The starting design was a 78-residue helical minibinder set against a TNase-like domain-containing protein from Hyphomicrobiales. Every structure and effect described here was computed, not measured.

Target sequence: MKITYFLFAAAAVAVANLCCHSSLAAEAIVGRASVVDGDTIEIRDQRIRLHGVDAPESWQLCEDGDGGSYRCGKEAAAALDRFLAASRPIRCEVVERDRYERFVARCFRADGREVNRWLVENGNAVDWKRYSGGDYANVQEIARSKAIGIWRGKFQLPCYARAEHSGREPSC

Starting design: MVSLEIFLSDPNSPEARRALRLIDAELASDEAPDSFREDLERLRAAVRRGPRGDPADVERFFSRWPRFAEFLREAAAQ

The binder sat around the target's Tyr100, surrounding it with Glu26, Glu31, Ala32, Pro33, Phe36 and Trp65. Binder Asp30 reached target Arg162, while binder residues 66 to 68 lay against target Arg97, Arg99 and Glu101. Each design was made from the reference, meaning the best design up to that point.

## Design 1: Asp30Trp and Pro33Ile

Both mutations fell in one binder loop, where Asp30 formed a salt bridge with target Arg162 and a hydrogen bond with Ser171, and Pro33 rested on target Tyr100. The variant was predicted to engage the target far less strongly than the reference did, and was dropped. It could not be placed reliably, perhaps because it gave up both a charge pair and proline's stiffness.

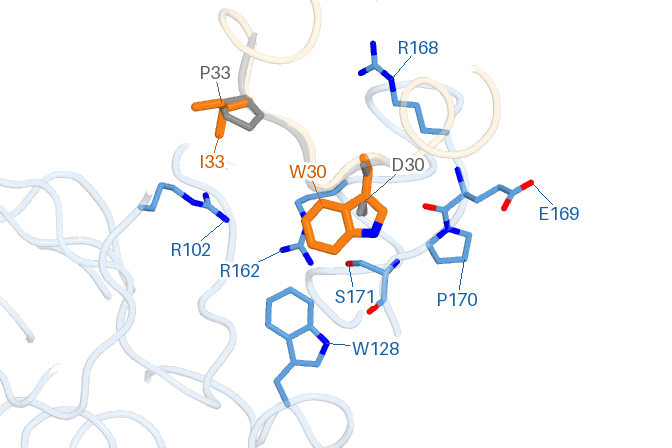
Asp30Trp and Pro33Ile overlaid on the reference pose, with old side chains gray, new ones orange, and target residues, including Arg102, Arg162 and Ser171, blue. Only one of the repeated predictions is pictured each time, with dashes for its possible hydrogen bonds; some don't hold up in repeat predictions, and the text doesn't count them.

## Design 2: Phe68Asp

Phe68, in the binder's fifth helix, lay against target Arg99. Phe68Asp was expected to weaken the complex greatly and was not kept. No dependable binding arrangement emerged. Although aspartate can pair with arginine, this spot probably needed the ring's broad nonpolar face.

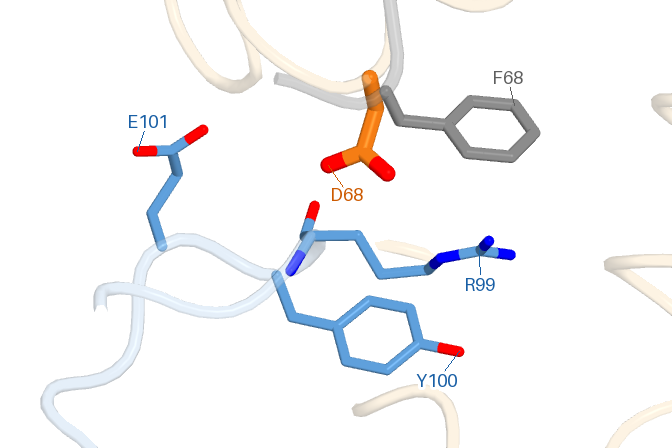
Phe68Asp overlaid on the reference pose beside target Arg99, Tyr100 and Glu101.

## Design 3: Ala28Glu and Glu31Phe

Ala28, in the binder's second helix, shared a backbone hydrogen bond with target Glu169. Loop residue Glu31 touched target Tyr100, Tyr131 and Ser171 and paired with Arg130. Predicted affinity improved, and this variant became the reference.

Glu28 only grazed target Arg168, but Phe31 nestled among target Arg49, Asp98, Tyr100, Val104, Trp128 and Tyr131, its backbone hydrogen bonding to Arg102. Nearby, binder Ser29 gained a hydrogen bond to target Tyr100, and Asp30 a salt bridge to target Arg168. Filling the partly aromatic pocket plausibly helped, though neither mutation was tried alone.

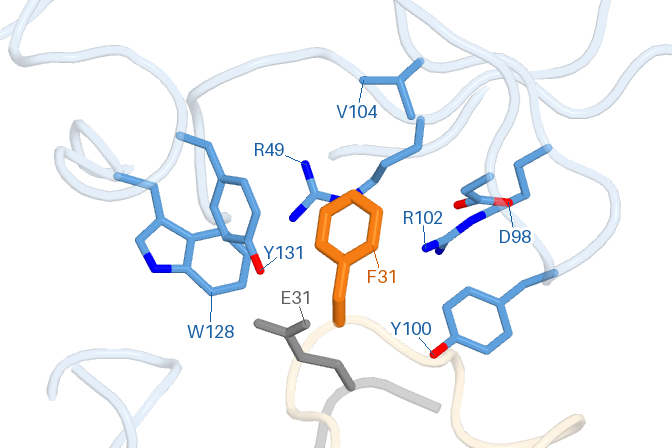
Glu31Phe among target Arg49, Tyr100, Val104, Trp128 and Tyr131.

## Design 4: Arg64Tyr

Arg64, in the binder's fourth helix, only brushed target Glu101. The Arg64Tyr variant was modelled as engaging the target much less strongly than the reference did, and was discarded. Its placement was uncertain, and the faint original contact did not explain so large a loss.

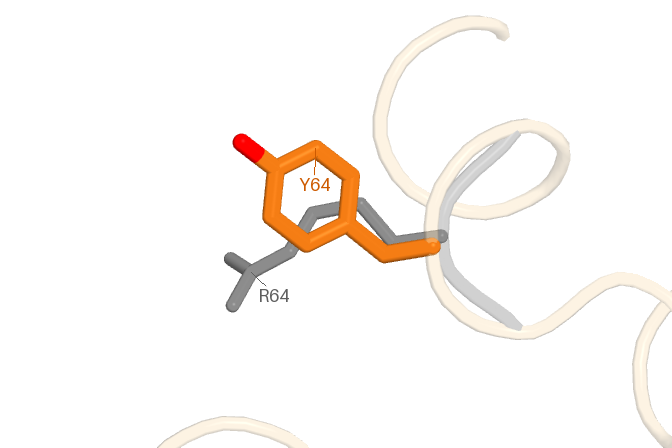
Arg64Tyr overlaid on the reference pose, with no target residue near enough to draw.

## Design 5: Ser35Asp

Ser35, in the binder's third helix, had no lasting contact with the target. Ser35Asp was expected to strengthen the complex and was carried forward. Asp35 formed a salt bridge with target Arg47. A polar group with slightly more reach probably suited this spot, though the gain need not have come from charge alone.

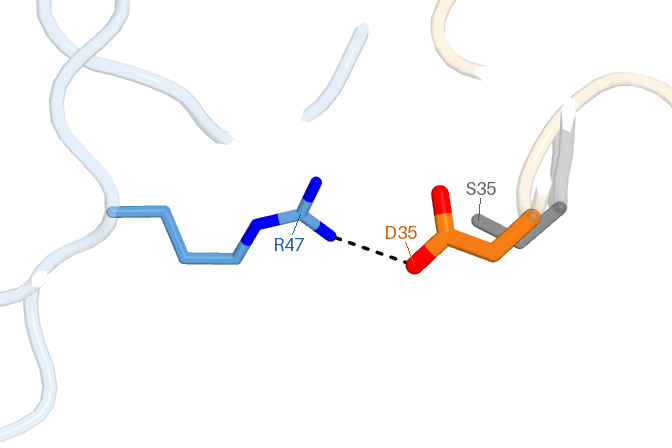
Ser35Asp beside target Arg47.

## Design 6: Ser29Ala and Asp30Ile

In the binder loop, Ser29 hydrogen bonded to target Tyr100, and Asp30 held target Arg162, Arg168 and Ser171. Computed affinity declined sharply, so the reference stood. The variant found no convincing fit, possibly because neither nonpolar side chain could replace those polar bonds.

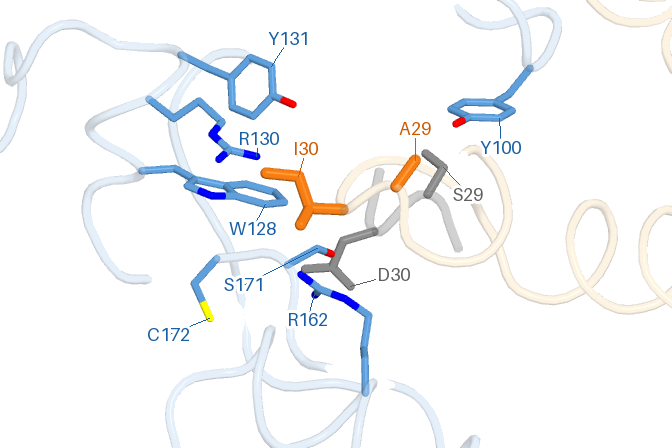
Ser29Ala and Asp30Ile near target Tyr100, Arg162 and Ser171.

## Design 7: Asp30Gly and Arg67Phe

Binder Asp30 bridged target Arg162 and Arg168, while Arg67, in the fifth helix, lay along target Arg99 and Glu101 and hydrogen bonded to the Asp98 backbone. The variant was predicted to engage the target far more weakly than the reference did, and was set aside. Its contacts could not be assigned. Lost polar bonds and a looser, glycine-containing loop may both have contributed.

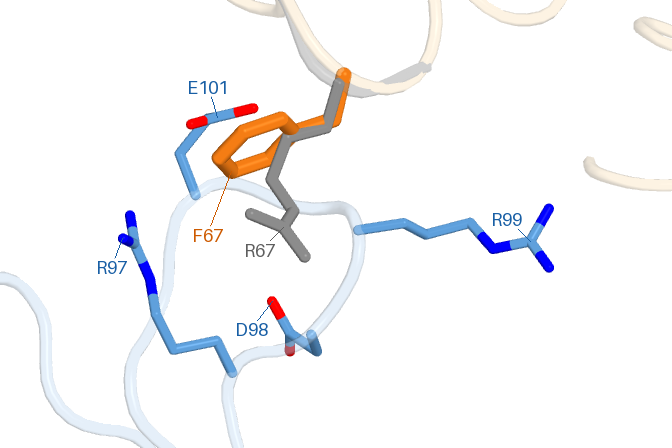
Arg67Phe overlaid on the reference pose by target Arg97, Asp98, Arg99 and Glu101.

## Design 8: Leu27Val and Asp35Asn

Leu27, in the binder's second helix, scarcely reached target Arg168, and Asp35 paired with target Arg47. These mutations were expected to leave the strength of the complex about unchanged, and neither was adopted. Val27 kept the glancing contact, while Asn35 had no regular partner. This suggested that the salt bridge was dispensable, unless valine offset its loss.

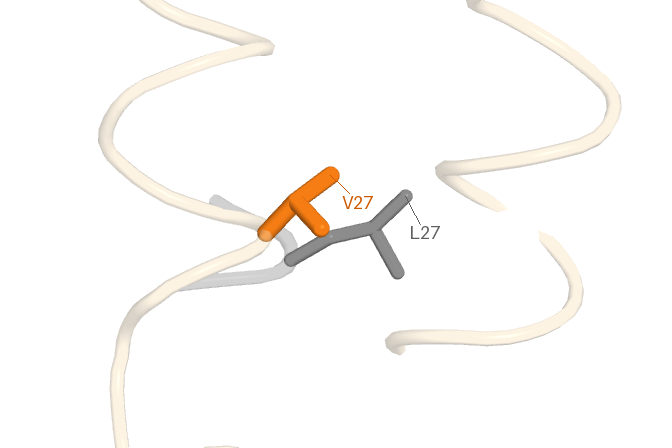
Leu27Val, with no target residue close enough to show.

## Design 9: Pro33Val and Arg64Pro

Binder Pro33 pressed against target Tyr100 and Arg102, and Arg64 sat near the target's likewise positive Arg47. Predicted affinity fell steeply, and the reference was retained. No trustworthy pose resulted. Removing proline may have loosened the loop, while adding one may have distorted the fourth helix.

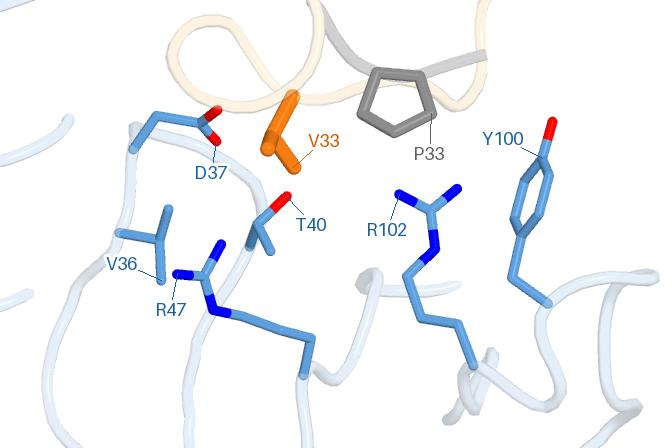
Pro33Val near target Arg47, Tyr100 and Arg102.

## Design 10: Arg64Lys and Phe71Leu

Binder Arg64 lay near target Arg47, while Phe71, in the fifth helix, made no consistent target contact. The variant was predicted to engage the target more strongly than the reference did, and replaced it. Lys64 skimmed target Glu101, and Leu71 settled against target Arg99. Added packing, reduced charge repulsion or both could have accounted for the gain.

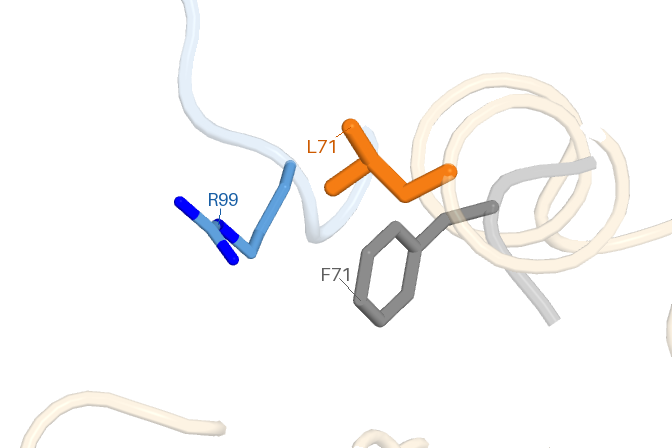
Phe71Leu beside target Arg99.

## Design 11: Phe31Asp and Phe36Asp

Binder Phe31 filled the pocket beside target Tyr100, and Phe36, in the third helix, leaned on that same tyrosine. The mutations were expected to weaken the complex severely and were dropped. The binder had no clear position, probably because small charged groups could not replace aromatic packing and were costly to bury.

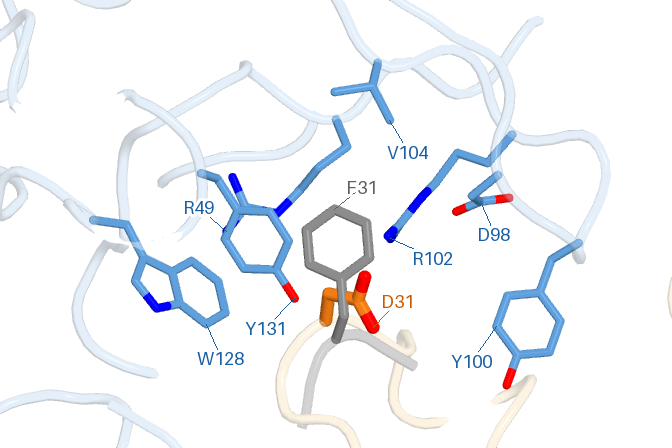
Phe31Asp among target Arg49, Asp98, Tyr100, Trp128 and Tyr131.

## Design 12: Arg37Tyr and Pro66His

Arg37, in the binder's third helix, sat near the like charge of target Arg168, and Pro66 touched target Glu101 from the start of the fifth helix. Modelled affinity declined greatly, and neither mutation was kept.

Tyr37 lay against target Arg168, and the His66 backbone hydrogen bonded to target Glu101. Binder Leu27 and Glu41 gained bonds to Arg168, but Asp30 lost its bridge there, and Ser29 lost its bond to target Tyr100. Disturbing the loop's bonds or removing the proline may have outweighed the additions.

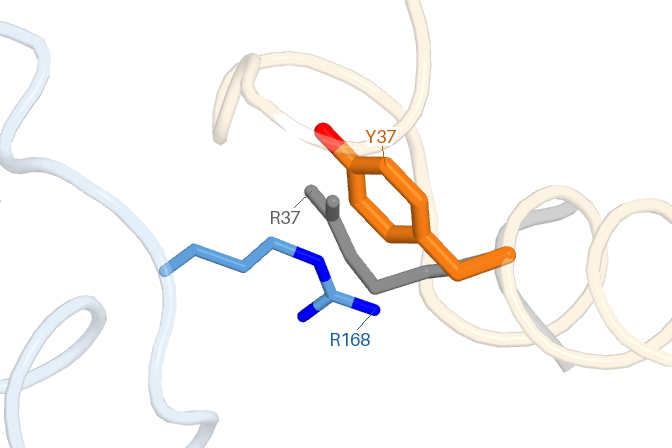
Arg37Tyr beside target Arg168.

## Design 13: Glu26Asp and Arg67Leu

Glu26, in the binder's second helix, paired with target Arg99 and hydrogen bonded to Tyr100. Binder Arg67 lay across target Arg97, Arg99 and Glu101. The variant was computed to engage the target less strongly than the reference did, and was not retained. Both new residues preserved these contacts, which left the decline unexplained.

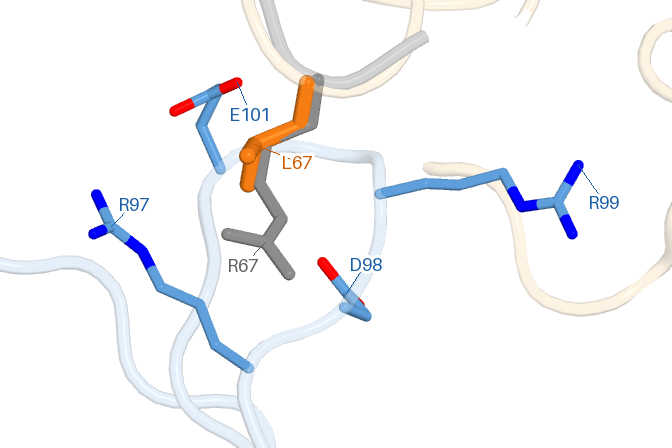
Arg67Leu by target Arg97, Asp98, Arg99 and Glu101.

## Design 14: Phe31Leu and Phe36Leu

Both binder phenylalanines touched target Tyr100, with Phe31 also reaching target Trp128 and Tyr131. The pair of mutations was expected to weaken the complex greatly, leaving the reference in place. No reliable fit was found. Hydrophobicity alone seemed insufficient, with at least one position needing a larger, flat ring.

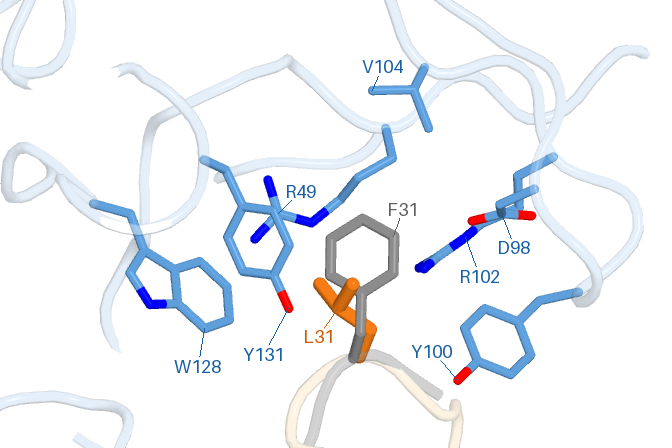
Phe31Leu among target Tyr100, Val104, Trp128 and Tyr131.

## Design 15: Asp35Ile and Arg67Leu

Binder Asp35 paired with target Arg47, and Arg67 spanned target Arg97, Arg99 and Glu101. Predicted affinity dropped sharply, and the variant was discarded. Its pose remained unresolved. Because Arg67Leu had accompanied a milder loss in design 13, a branched, nonpolar residue at position 35 probably added to the damage.

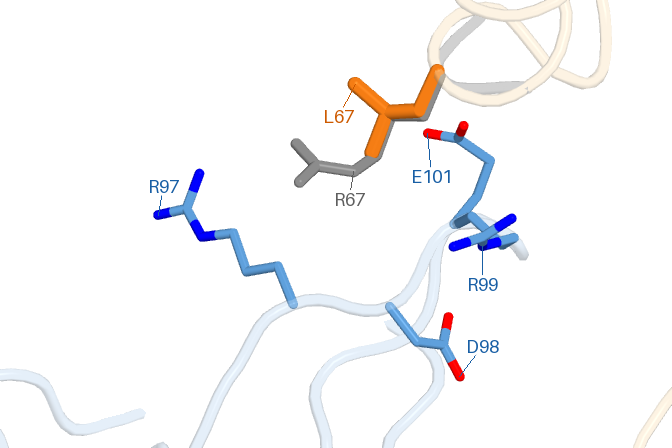
Arg67Leu overlaid on the reference pose near target Arg97, Arg99 and Glu101.

## The resulting design

Design 10 was the best overall, with far better predicted binding than the start. It carried Ala28Glu, Glu31Phe, Ser35Asp, Arg64Lys and Phe71Leu.

Final sequence: MVSLEIFLSDPNSPEARRALRLIDAELESDFAPDDFREDLERLRAAVRRGPRGDPADVERFFSKWPRFAELLREAAAQ

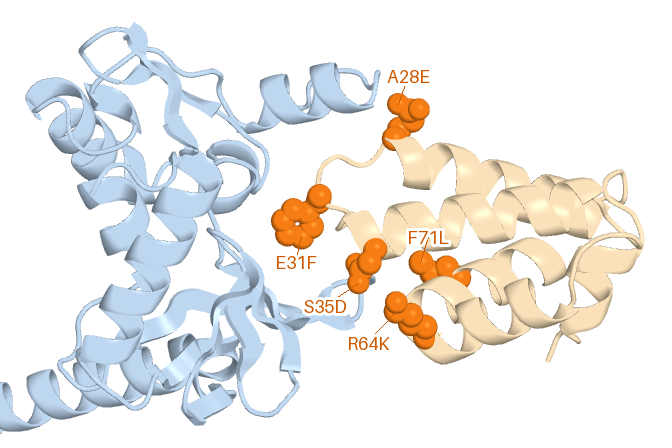
The final complex, with the target pale blue, the binder pale orange, and side chains differing from the start as orange spheres.

## What the target wanted

The predictions favored a binder that enclosed target Tyr100, using phenylalanine at position 31 to fill the adjacent pocket, Ala32, Pro33, Phe36 and Trp65 for packing, and Glu26 and Ser29 for hydrogen bonds.

Around that center, they favored acidic partners for the target's arginines: binder Glu26 for Arg99, and binder Asp30 for Arg162 and Arg168. Position 35, near target Arg47, suited aspartate, with asparagine apparently tolerated. Target Arg99 also drew nonpolar packing from binder Phe68 and Leu71. The preferred designs kept Pro66 and Arg67 against target Glu101, with lysine or arginine at binder position 64.

The clearest mutations to avoid were Phe68Asp and Arg64Tyr, each predicted to be very costly alone. Every design that replaced Asp30, Pro33, Arg67 or the Phe31 and Phe36 pair also lost predicted affinity, although those mutations came two at a time and their separate costs remained unknown.